Fitting an antibody Fv to a winged helix-turn-helix regulator

The site on this winged helix-turn-helix transcriptional regulator, from candidate-phyla bacteria, poses a problem of mixed chemistry. Acidic side chains and backbone polar groups lie among aromatic rings, leucines and a proline, spread over helices, strands and loops. An antibody has to cover the greasy parts while replacing the hydrogen bonds that the polar parts give up with their water.

Target sequence: MMRASKNLANIKREITDSEAVKACARRHGTIGDPTAMKICYLFRHYPELSVGQIAELVSISISAASRQLKKLKKADILSSSKDAQTVYYTMQSNEFTKSLLNELGVSK

Starting Fv: VH: QVQLVQSGAEVKKPGASVKVSCKASGYNSHIKGLSWVRQAPGQGLEWMGWINEIMDETNYAQKLQGRVTMTTDTSTSTAYMELRSLRSDDTAVYYCARVRTFPSRYFHLWGRGTLVTVSS VL: DIQMTQSPSSVSASVGDRVTITCRASQGIDDDLAWYQQKPGKAPKLLIYAASNLHSGVPSRFSGSGSGTDFTLTISSLQPEDFATYYCQQSYDDTSTFGGGTKVEIK

Co-folded model of the target and the binder:
Amino acid sequence: MMRASKNLANIKREITDSEAVKACARRHGTIGDPTAMKICYLFRHYPELSVGQIAELVSISISAASRQLKKLKKADILSSSKDAQTVYYTMQSNEFTKSLLNELGVSK
Amino acid sequence: QVQLVQSGAEVKKPGASVKVSCKASGYNSHIKGLSWVRQAPGQGLEWMGWINEIMDETNYAQKLQGRVTMTTDTSTSTAYMELRSLRSDDTAVYYCARVRTFPSRYFHLWGRGTLVTVSS
Amino acid sequence: DIQMTQSPSSVSASVGDRVTITCRASQGIDDDLAWYQQKPGKAPKLLIYAASNLHSGVPSRFSGSGSGTDFTLTISSLQPEDFATYYCQQSYDDTSTFGGGTKVEIK
């Protein structure tokens, strides 16, 4: 053959600069935290929640909840909006979050 | 600021169906939990049902079971309510409303309403 | 099936009056009750959730109380913009039953 195996130099460059690789790693790293998984589980029952409500439901401080929520938002798992002085979070609708909710549902 | 934009008024004959849409617009808008409420002329509010878009679950008022279908399209942030086998007493303004469920269920954001008139 | 009985059906009042509206559930609903205001030709607007929590942006002259079966909405000093119809709504079970409404009118 000499279609050199997809041009190895180009493949090495793709891995180094890939936003897809970085995003995937961030998402999986974020959900590997049990607290982050508890937060994601809440959205099976609650379409949207404030930072204070999440902190209450997960039994963590508001500052700990805020840090986890910012990570989840940066990983494109949650999105946020502001209603007056309150920030609310909801689950994004993408293939990753659909797969995550499905996994959380099998253990009933 | 999030808004719920509903489809326009409709005139239908008895036996027909109507499909009302409700689109969430604005920065980071969504329709993850949505309820439909109707109001006949001069009457009170009547809850029709709600949909949990995250879990793809619906819950309908018993008197409408079998005649109503509530759906969502996540890609357009749009919810739909279809009412079949229309009768004259289905003449009402149909509202969509976003639902919060903690600490209890309540409707914090409402659409402006869609008048559906059923007449022969 | 949870029935919500609202009273009175209408109230005639003057600006500055204290107005009290009641809502009774056919069974215990804990504090799973919300209050809404509706003006003619407009959508309802949330006032109170979970019996007593004032929604963001609602004037402090509005207050809610009660638990179990008996609930009250109070307007401490009626303002011109408060002439409207008020509805309670239970959310204890899988439904969301509304009361019949109370119209607050100018005396």
């Amino acid at each position: 053959m000499m279609r050199a195996s997809k041009n190895l130099a180009n493949i090495k460059r793709e891995i180094t600069d890939s936003e897809a690789v970085k995003a995937c790693a961030r998402r999986h790293g974020t959900i590997g935290d049990p607290t982050a998984m508890k937060i994601c589980y809440l959205f099976r029952h609650y379409p949207e929640l404030s930072v204070g409500q999440i902190a209450e439901l997960v039994s963590i401080s508001i500052s700990a909840a805020s840090r986890q929520l910012k990570k989840l938002k940066k990983a494109d798992i949650l999105s946020s909006s502001k209603d007056a002085q309150t920030v609310y979070y909801t689950m994004q609708s993408n293939e990753f979050t659909k797969s995550l909710l499905n996994e959380l549902g099998v253990s009933k | 600021q999030v808004q719920l934009v509903q489809s326009g008024a409709e005139v239908k004959k008895p036996g027909a169906s109507v499909k009302v849409s409700c689109k969430a617009s604005g920065y980071n808008s969504h329709i993850k939990g949505l309820s439909w409420v109707r109001q006949a002329p001069g009457q009170g509010l009547e809850w029709m049902g709600w949909i949990n878009e995250i879990m793809d679950e619906t819950n309908y008022a018993q008197k409408l079971q079998g005649r109503v279908t509530m759906t969502t399209d996540t890609s357009t942030s749009t919810a739909y309510m279809e009412l079949r086998s229309l009768r004259s007493d289905d003449t009402a303004v149909y509202y969509c409303a976003r639902v919060r469920t903690f600490p209890s269920r309540y409707f914090h954001l409402w659409g402006r309403g869609t008048l559906v008139t059923v007449s022969s | 099936d949870i029935q919500m009985t609202q009273s009175p059906s209408s109230v005639s009042a003057s600006v500055g009056d204290r107005v009290t509206i009641t809502c009774r559930a056919s069974q215990g609903i804990d504090d799973d009750l919300a209050w809404y205001q509706q003006k003619p030709g407009k959508a309802p607007k949330l006032l109170i959730y979970a019996a007593s929590n004032l929604h963001s942006g609602v004037p402090s002259r509005f207050s809610g109380s009660g638990s179990g079966t008996d609930f009250t909405l109070t307007i401490s000093s009626l303002q011109p913009e408060d002439f409207a119809t008020y509805y309670c709504q239970q959310s204890y079970d899988d439904t969301s039953t509304f009361g019949g409404g109370t119209k607050v009118e100018i005396k």

Structures and outcomes here are all computed, so they are predictions of binding and not measurements. Numbering is sequential along each chain. Antibody residues are marked heavy-chain or light-chain, and the residues they contact belong to the target. Each step mutates the current lead, initially the starting Fv, and is compared with it.

The first step is heavy-chain Pro103Asn, in CDR-H3, where the proline has no steady contact with the target. The variant ranks far worse, and the calculation cannot place it with confidence. Contacts do not explain this; the proline may restrain the loop in a shape its neighbors need.

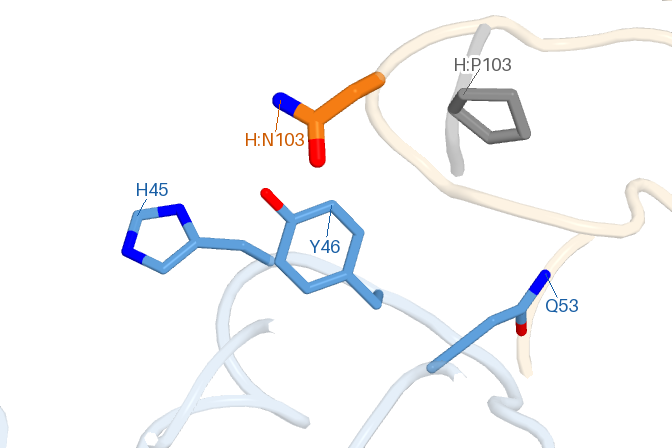
Heavy-chain Pro103Asn, laid onto the earlier design's pose near target His45, Tyr46 and Gln53, with the old side chain gray, the new one orange and target residues blue. Throughout, dashed lines are the polar contacts of just the one model drawn; the text counts only contacts that most of the models share.

Next come heavy-chain Thr101Leu and His108Trp together, both in CDR-H3. The threonine hydrogen-bonds to the backbone of target His45 and rests on Pro47, while the histidine hydrogen-bonds to Glu48. The calculation strongly disfavors the pair and finds no reliable binding mode. Leucine lacks the hydroxyl and tryptophan adds considerable bulk, but either could be responsible.

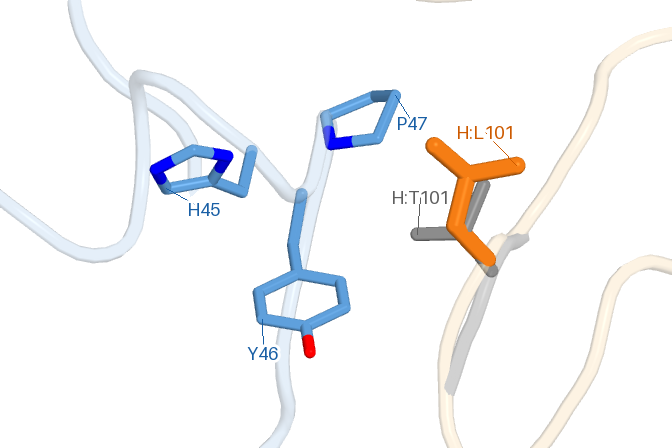
Heavy-chain Thr101Leu with target His45, Tyr46 and Pro47.

Light-chain His55Lys changes a CDR-L2 residue that makes no persistent target contact. The ranking is essentially unchanged, and the histidine stays. Lysine does not engage the target either, so its charge apparently finds no partner.

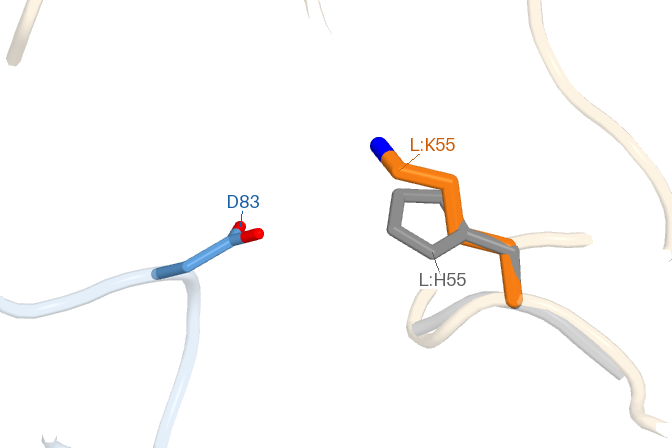
Light-chain His55Lys with target Asp83.

Heavy-chain Arg100Lys keeps a positive charge in CDR-H3. The arginine forms salt bridges with target Glu48 and Asp83, lies against Glu48 and Tyr88, and hydrogen-bonds to that tyrosine. With lysine the design ranks far worse and has no dependable pose. Charge alone seems insufficient: a broad, flat guanidinium can span separate carboxylates in a way that a compact ammonium group hardly can.

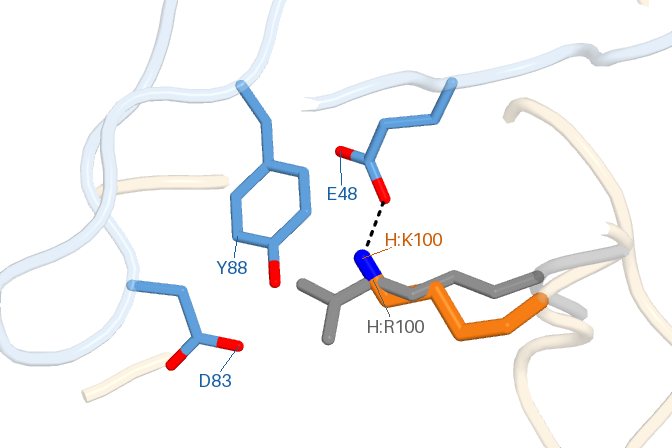
Heavy-chain Arg100Lys with target Glu48, Asp83 and Tyr88.

In CDR-H1, heavy-chain Lys32Tyr replaces a side chain that runs along target Pro47 and Thr90 and hydrogen-bonds to Ser93 and the Met91 backbone. This is disfavored by the calculation. The variant's placement is uncertain, so I can only suggest that a rigid, neutral ring is a poor substitute for a flexible amine among these polar groups.

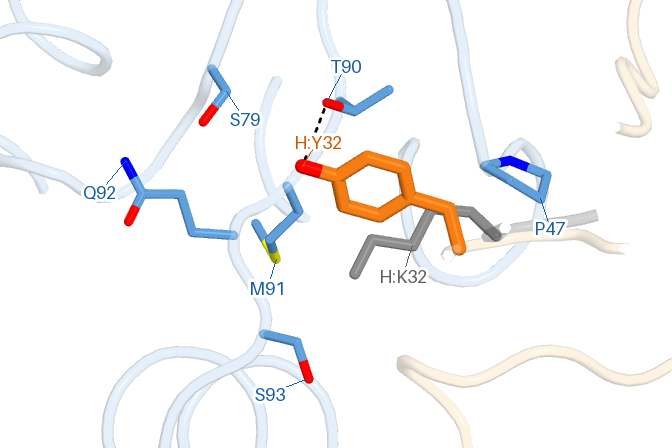
Heavy-chain Lys32Tyr with target Pro47, Ser79, Thr90, Met91, Gln92 and Ser93.

Heavy-chain His108Tyr revisits the histidine that hydrogen-bonds to target Glu48. It ranks better and becomes the current lead. Tyrosine keeps the hydrogen bond and also packs against the glutamate, plausibly because it reaches farther. The surroundings adjust too. Heavy-chain Lys32 leaves Pro47 and the Met91 backbone to pack and form a salt bridge with Glu48, heavy-chain His30 gains a hydrogen bond to Ser79, and heavy-chain Ile54 loses Phe43. Some of the benefit may come from this reorganization.

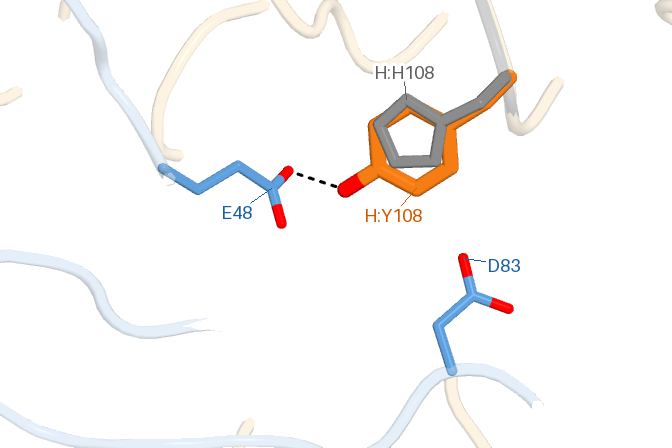
Heavy-chain His108Tyr with target Glu48 and Asp83.

The following step combines heavy-chain Trp50Tyr and Phe102Tyr. The tryptophan, in CDR-H2, sits against target Pro47, and the phenylalanine, in CDR-H3, lies on a patch formed by Tyr46, Leu49, Gln53 and Leu57. The calculation favors the pair, and both are carried forward. Heavy-chain Tyr50 only grazes the proline, while heavy-chain Tyr102 covers the same patch as before. The contacts offer no clear explanation, and this step cannot apportion the credit.

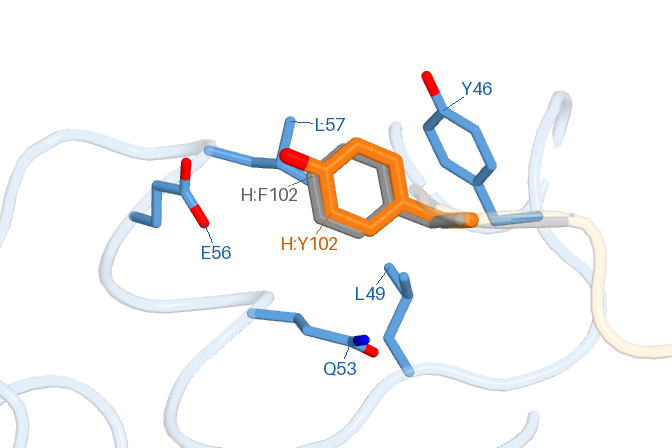
Heavy-chain Phe102Tyr with target Tyr46, Leu49, Gln53, Glu56 and Leu57.

Heavy-chain Thr101Ile and Pro103His are then tried together. In the current lead the threonine packs on target Pro47 and the proline just brushes Gln53. The result ranks worse. Isoleucine touches Tyr46 as well as Pro47, histidine skims Glu56, and heavy-chain Arg100 adds packing on Asp83, but heavy-chain Tyr102 loses Tyr46. The isoleucine may compete with its neighbor, or the loop may miss its proline; the two effects cannot be separated.

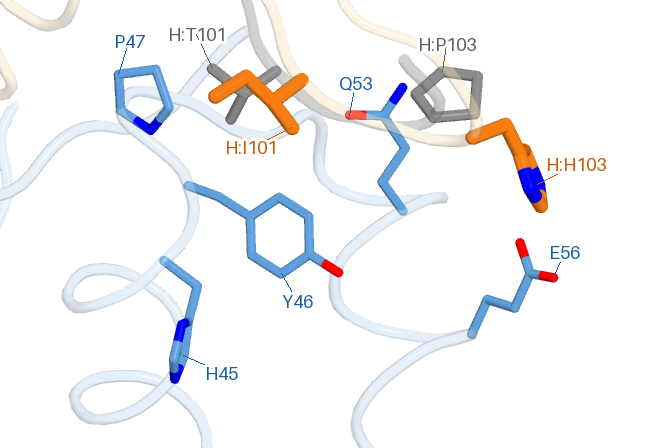
Heavy-chain Thr101Ile and Pro103His with target His45, Tyr46, Pro47, Gln53 and Glu56.

Heavy-chain Ile54Val trims a methyl group from a CDR-H2 residue that touches target Pro47 and Met91. The calculation is about indifferent, and isoleucine is retained. Valine keeps Met91 and lets go of Pro47, which suggests that this particular contact with the proline is worth little.

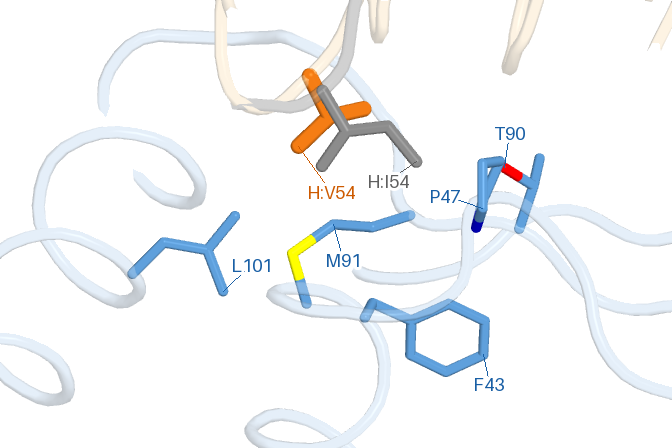
Heavy-chain Ile54Val with target Phe43, Pro47, Thr90, Met91 and Leu101.

Heavy-chain Tyr50Gln removes the ring that lightly touches target Pro47. The design ranks worse. Glutamine makes no steady contact, and heavy-chain Ile54 slips off Pro47, although heavy-chain Thr101 regains its bond to the His45 backbone. Since the tyrosine has so little direct contact, I suspect it serves mainly to support the neighboring loops.

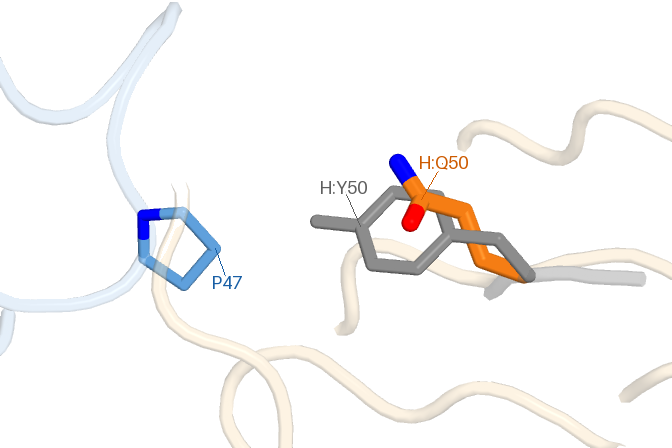
Heavy-chain Tyr50Gln with target Pro47.

Heavy-chain Tyr102Leu puts an aliphatic side chain where the ring covers target Tyr46, Leu49, Gln53 and Leu57. The calculation disfavors it. Leucine holds only Tyr46, and heavy-chain Thr101 loses Pro47. New packing elsewhere, of heavy-chain Thr74 on Ser93 and heavy-chain Arg100 on Asp83, does not compensate. The patch appears to need the breadth of a ring as well as hydrophobicity.

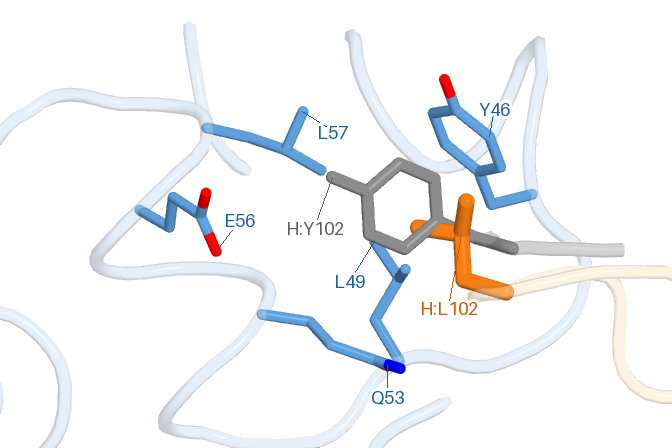
Heavy-chain Tyr102Leu with target Tyr46, Leu49, Gln53, Glu56 and Leu57.

Back in CDR-H2, heavy-chain Asn52Tyr enlarges a residue that makes only glancing contact with target Arg44 and Pro47. The mutation is favored and joins the current lead. Tyrosine packs on Phe43 and Pro47 and hydrogen-bonds to the backbone of Phe43 and Tyr46. Heavy-chain Ile54 trades Pro47 for Leu101, and heavy-chain Thr101 bonds to the His45 backbone again. Where a target helix turns into a loop, backbone groups are often left exposed, and tyrosine probably suits this spot because it satisfies them while burying the nonpolar surface alongside.

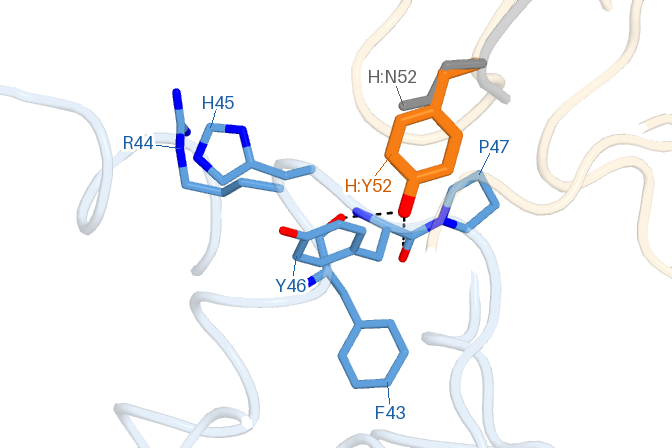
Heavy-chain Asn52Tyr with target Phe43, Arg44, His45, Tyr46 and Pro47.

Heavy-chain Tyr102Asp exchanges the ring for a small acid. By now the tyrosine hydrogen-bonds to target Glu56 in addition to covering Tyr46, Leu49, Gln53 and Leu57. The variant ranks worse. Aspartate bonds to Gln53 through both side chain and backbone and keeps most of the packing partners, but loses Leu57 and Glu56. A carboxylate is probably costly to bury beside leucines and near another acid, even with new hydrogen bonds.

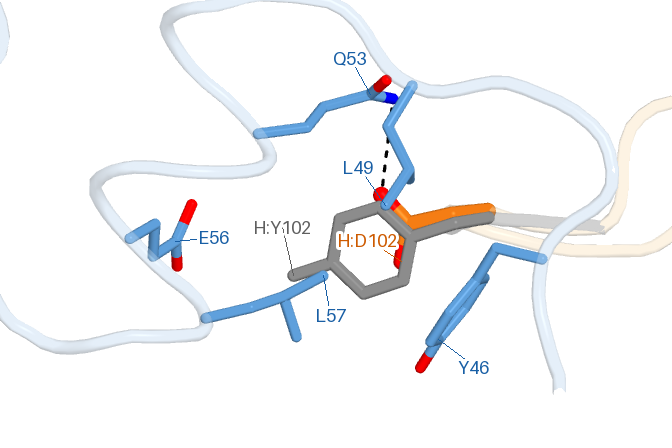
Heavy-chain Tyr102Asp with target Tyr46, Leu49, Gln53, Glu56 and Leu57.

Heavy-chain Ile54Val returns in a changed setting, with the isoleucine now against target Met91, Ser93 and Leu101. The ranking holds roughly level, so the current lead stands. Valine preserves all these contacts, and the extra methyl again seems dispensable. Elsewhere heavy-chain Lys32 bonds to Ser81, heavy-chain Glu53 meets Ser93, and heavy-chain Asp56 forms a salt bridge with Lys98, without evident net benefit.

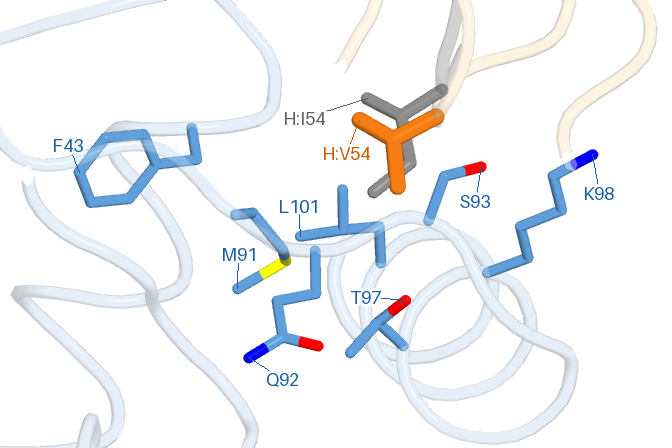
Heavy-chain Ile54Val with target Phe43, Met91, Gln92, Ser93, Thr97, Lys98 and Leu101.

Heavy-chain Tyr102Phe removes the hydroxyl that bonds to target Glu56 from the ring lying on Tyr46, Leu49, Gln53 and Leu57. The two designs rank about equally, and tyrosine is kept. Phenylalanine reproduces the packing without the hydrogen bond, so the ring seems to do the work. This hints that heavy-chain Trp50Tyr supplied the earlier paired gain, though it was never tested alone.

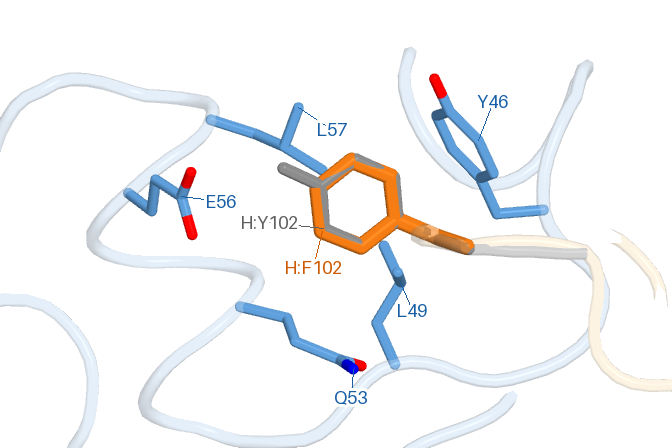
Heavy-chain Tyr102Phe with target Tyr46, Leu49, Gln53, Glu56 and Leu57.

Another step pairs heavy-chain Tyr52Leu with Arg100Lys. The tyrosine packs on target Phe43 and Pro47 and bonds to the Phe43 and Tyr46 backbone; the arginine bridges Glu48 and Asp83 and packs against them and Tyr88. The combination is disfavored by the calculation. Leucine touches His45 and Pro47 but makes no hydrogen bonds, and lysine keeps Asp83 and Tyr88 while abandoning Glu48. Heavy-chain Thr101 loses its His45 bond, and heavy-chain Lys32 gains one to Ser81. Both substitutions plausibly cost something, in unknown proportions.

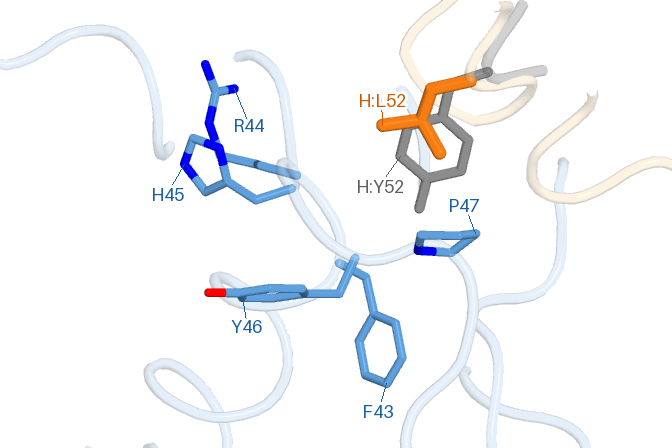
Heavy-chain Tyr52Leu with target Phe43, Arg44, His45, Tyr46 and Pro47.

The best design overall is therefore the one reached with heavy-chain Asn52Tyr, which also carries heavy-chain Trp50Tyr, Phe102Tyr and His108Tyr. It ranks far better than the starting Fv, although its predicted interface is only moderately confident.

Final Fv: VH: QVQLVQSGAEVKKPGASVKVSCKASGYNSHIKGLSWVRQAPGQGLEWMGYIYEIMDETNYAQKLQGRVTMTTDTSTSTAYMELRSLRSDDTAVYYCARVRTYPSRYFYLWGRGTLVTVSS VL: DIQMTQSPSSVSASVGDRVTITCRASQGIDDDLAWYQQKPGKAPKLLIYAASNLHSGVPSRFSGSGSGTDFTLTISSLQPEDFATYYCQQSYDDTSTFGGGTKVEIK

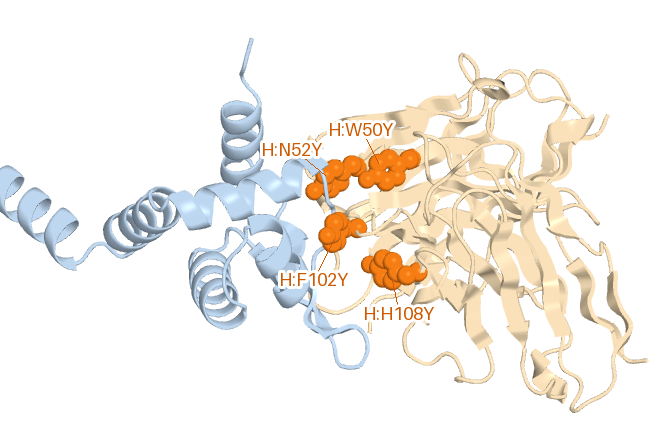
The final complex, with the target pale blue, the antibody pale orange and side chains that differ from the start as orange spheres.

For this target, the predictions favor a heavy-chain interface built around the loop from Tyr46 to Leu49. Target Glu48 is the polar center. It is best met by heavy-chain Arg100, which also reaches Asp83 and Tyr88, together with heavy-chain Lys32 and Tyr108. The backbone around target Phe43 and the ring of Pro47 suit heavy-chain Tyr52, which offers hydrogen bonding and packing at once. The patch of target Tyr46, Leu49, Gln53 and Leu57 calls for an aromatic at heavy-chain 102, either tyrosine or phenylalanine. Heavy-chain 54 accepts isoleucine or valine against target Met91 and Leu101. The light chain contributes little directly, apart from a hydrogen bond between light-chain Ser56 and target Asp83.

On the heavy chain, the predictions argue against lysine at 100, tyrosine at 32, and leucine or aspartate at 102. They also favor keeping Pro103 and preferring tyrosine to glutamine at 50, even though these positions hardly touch the target. Heavy-chain Thr101 is prudently left alone, with the caveat that its larger hydrophobic replacements were only tried alongside other mutations.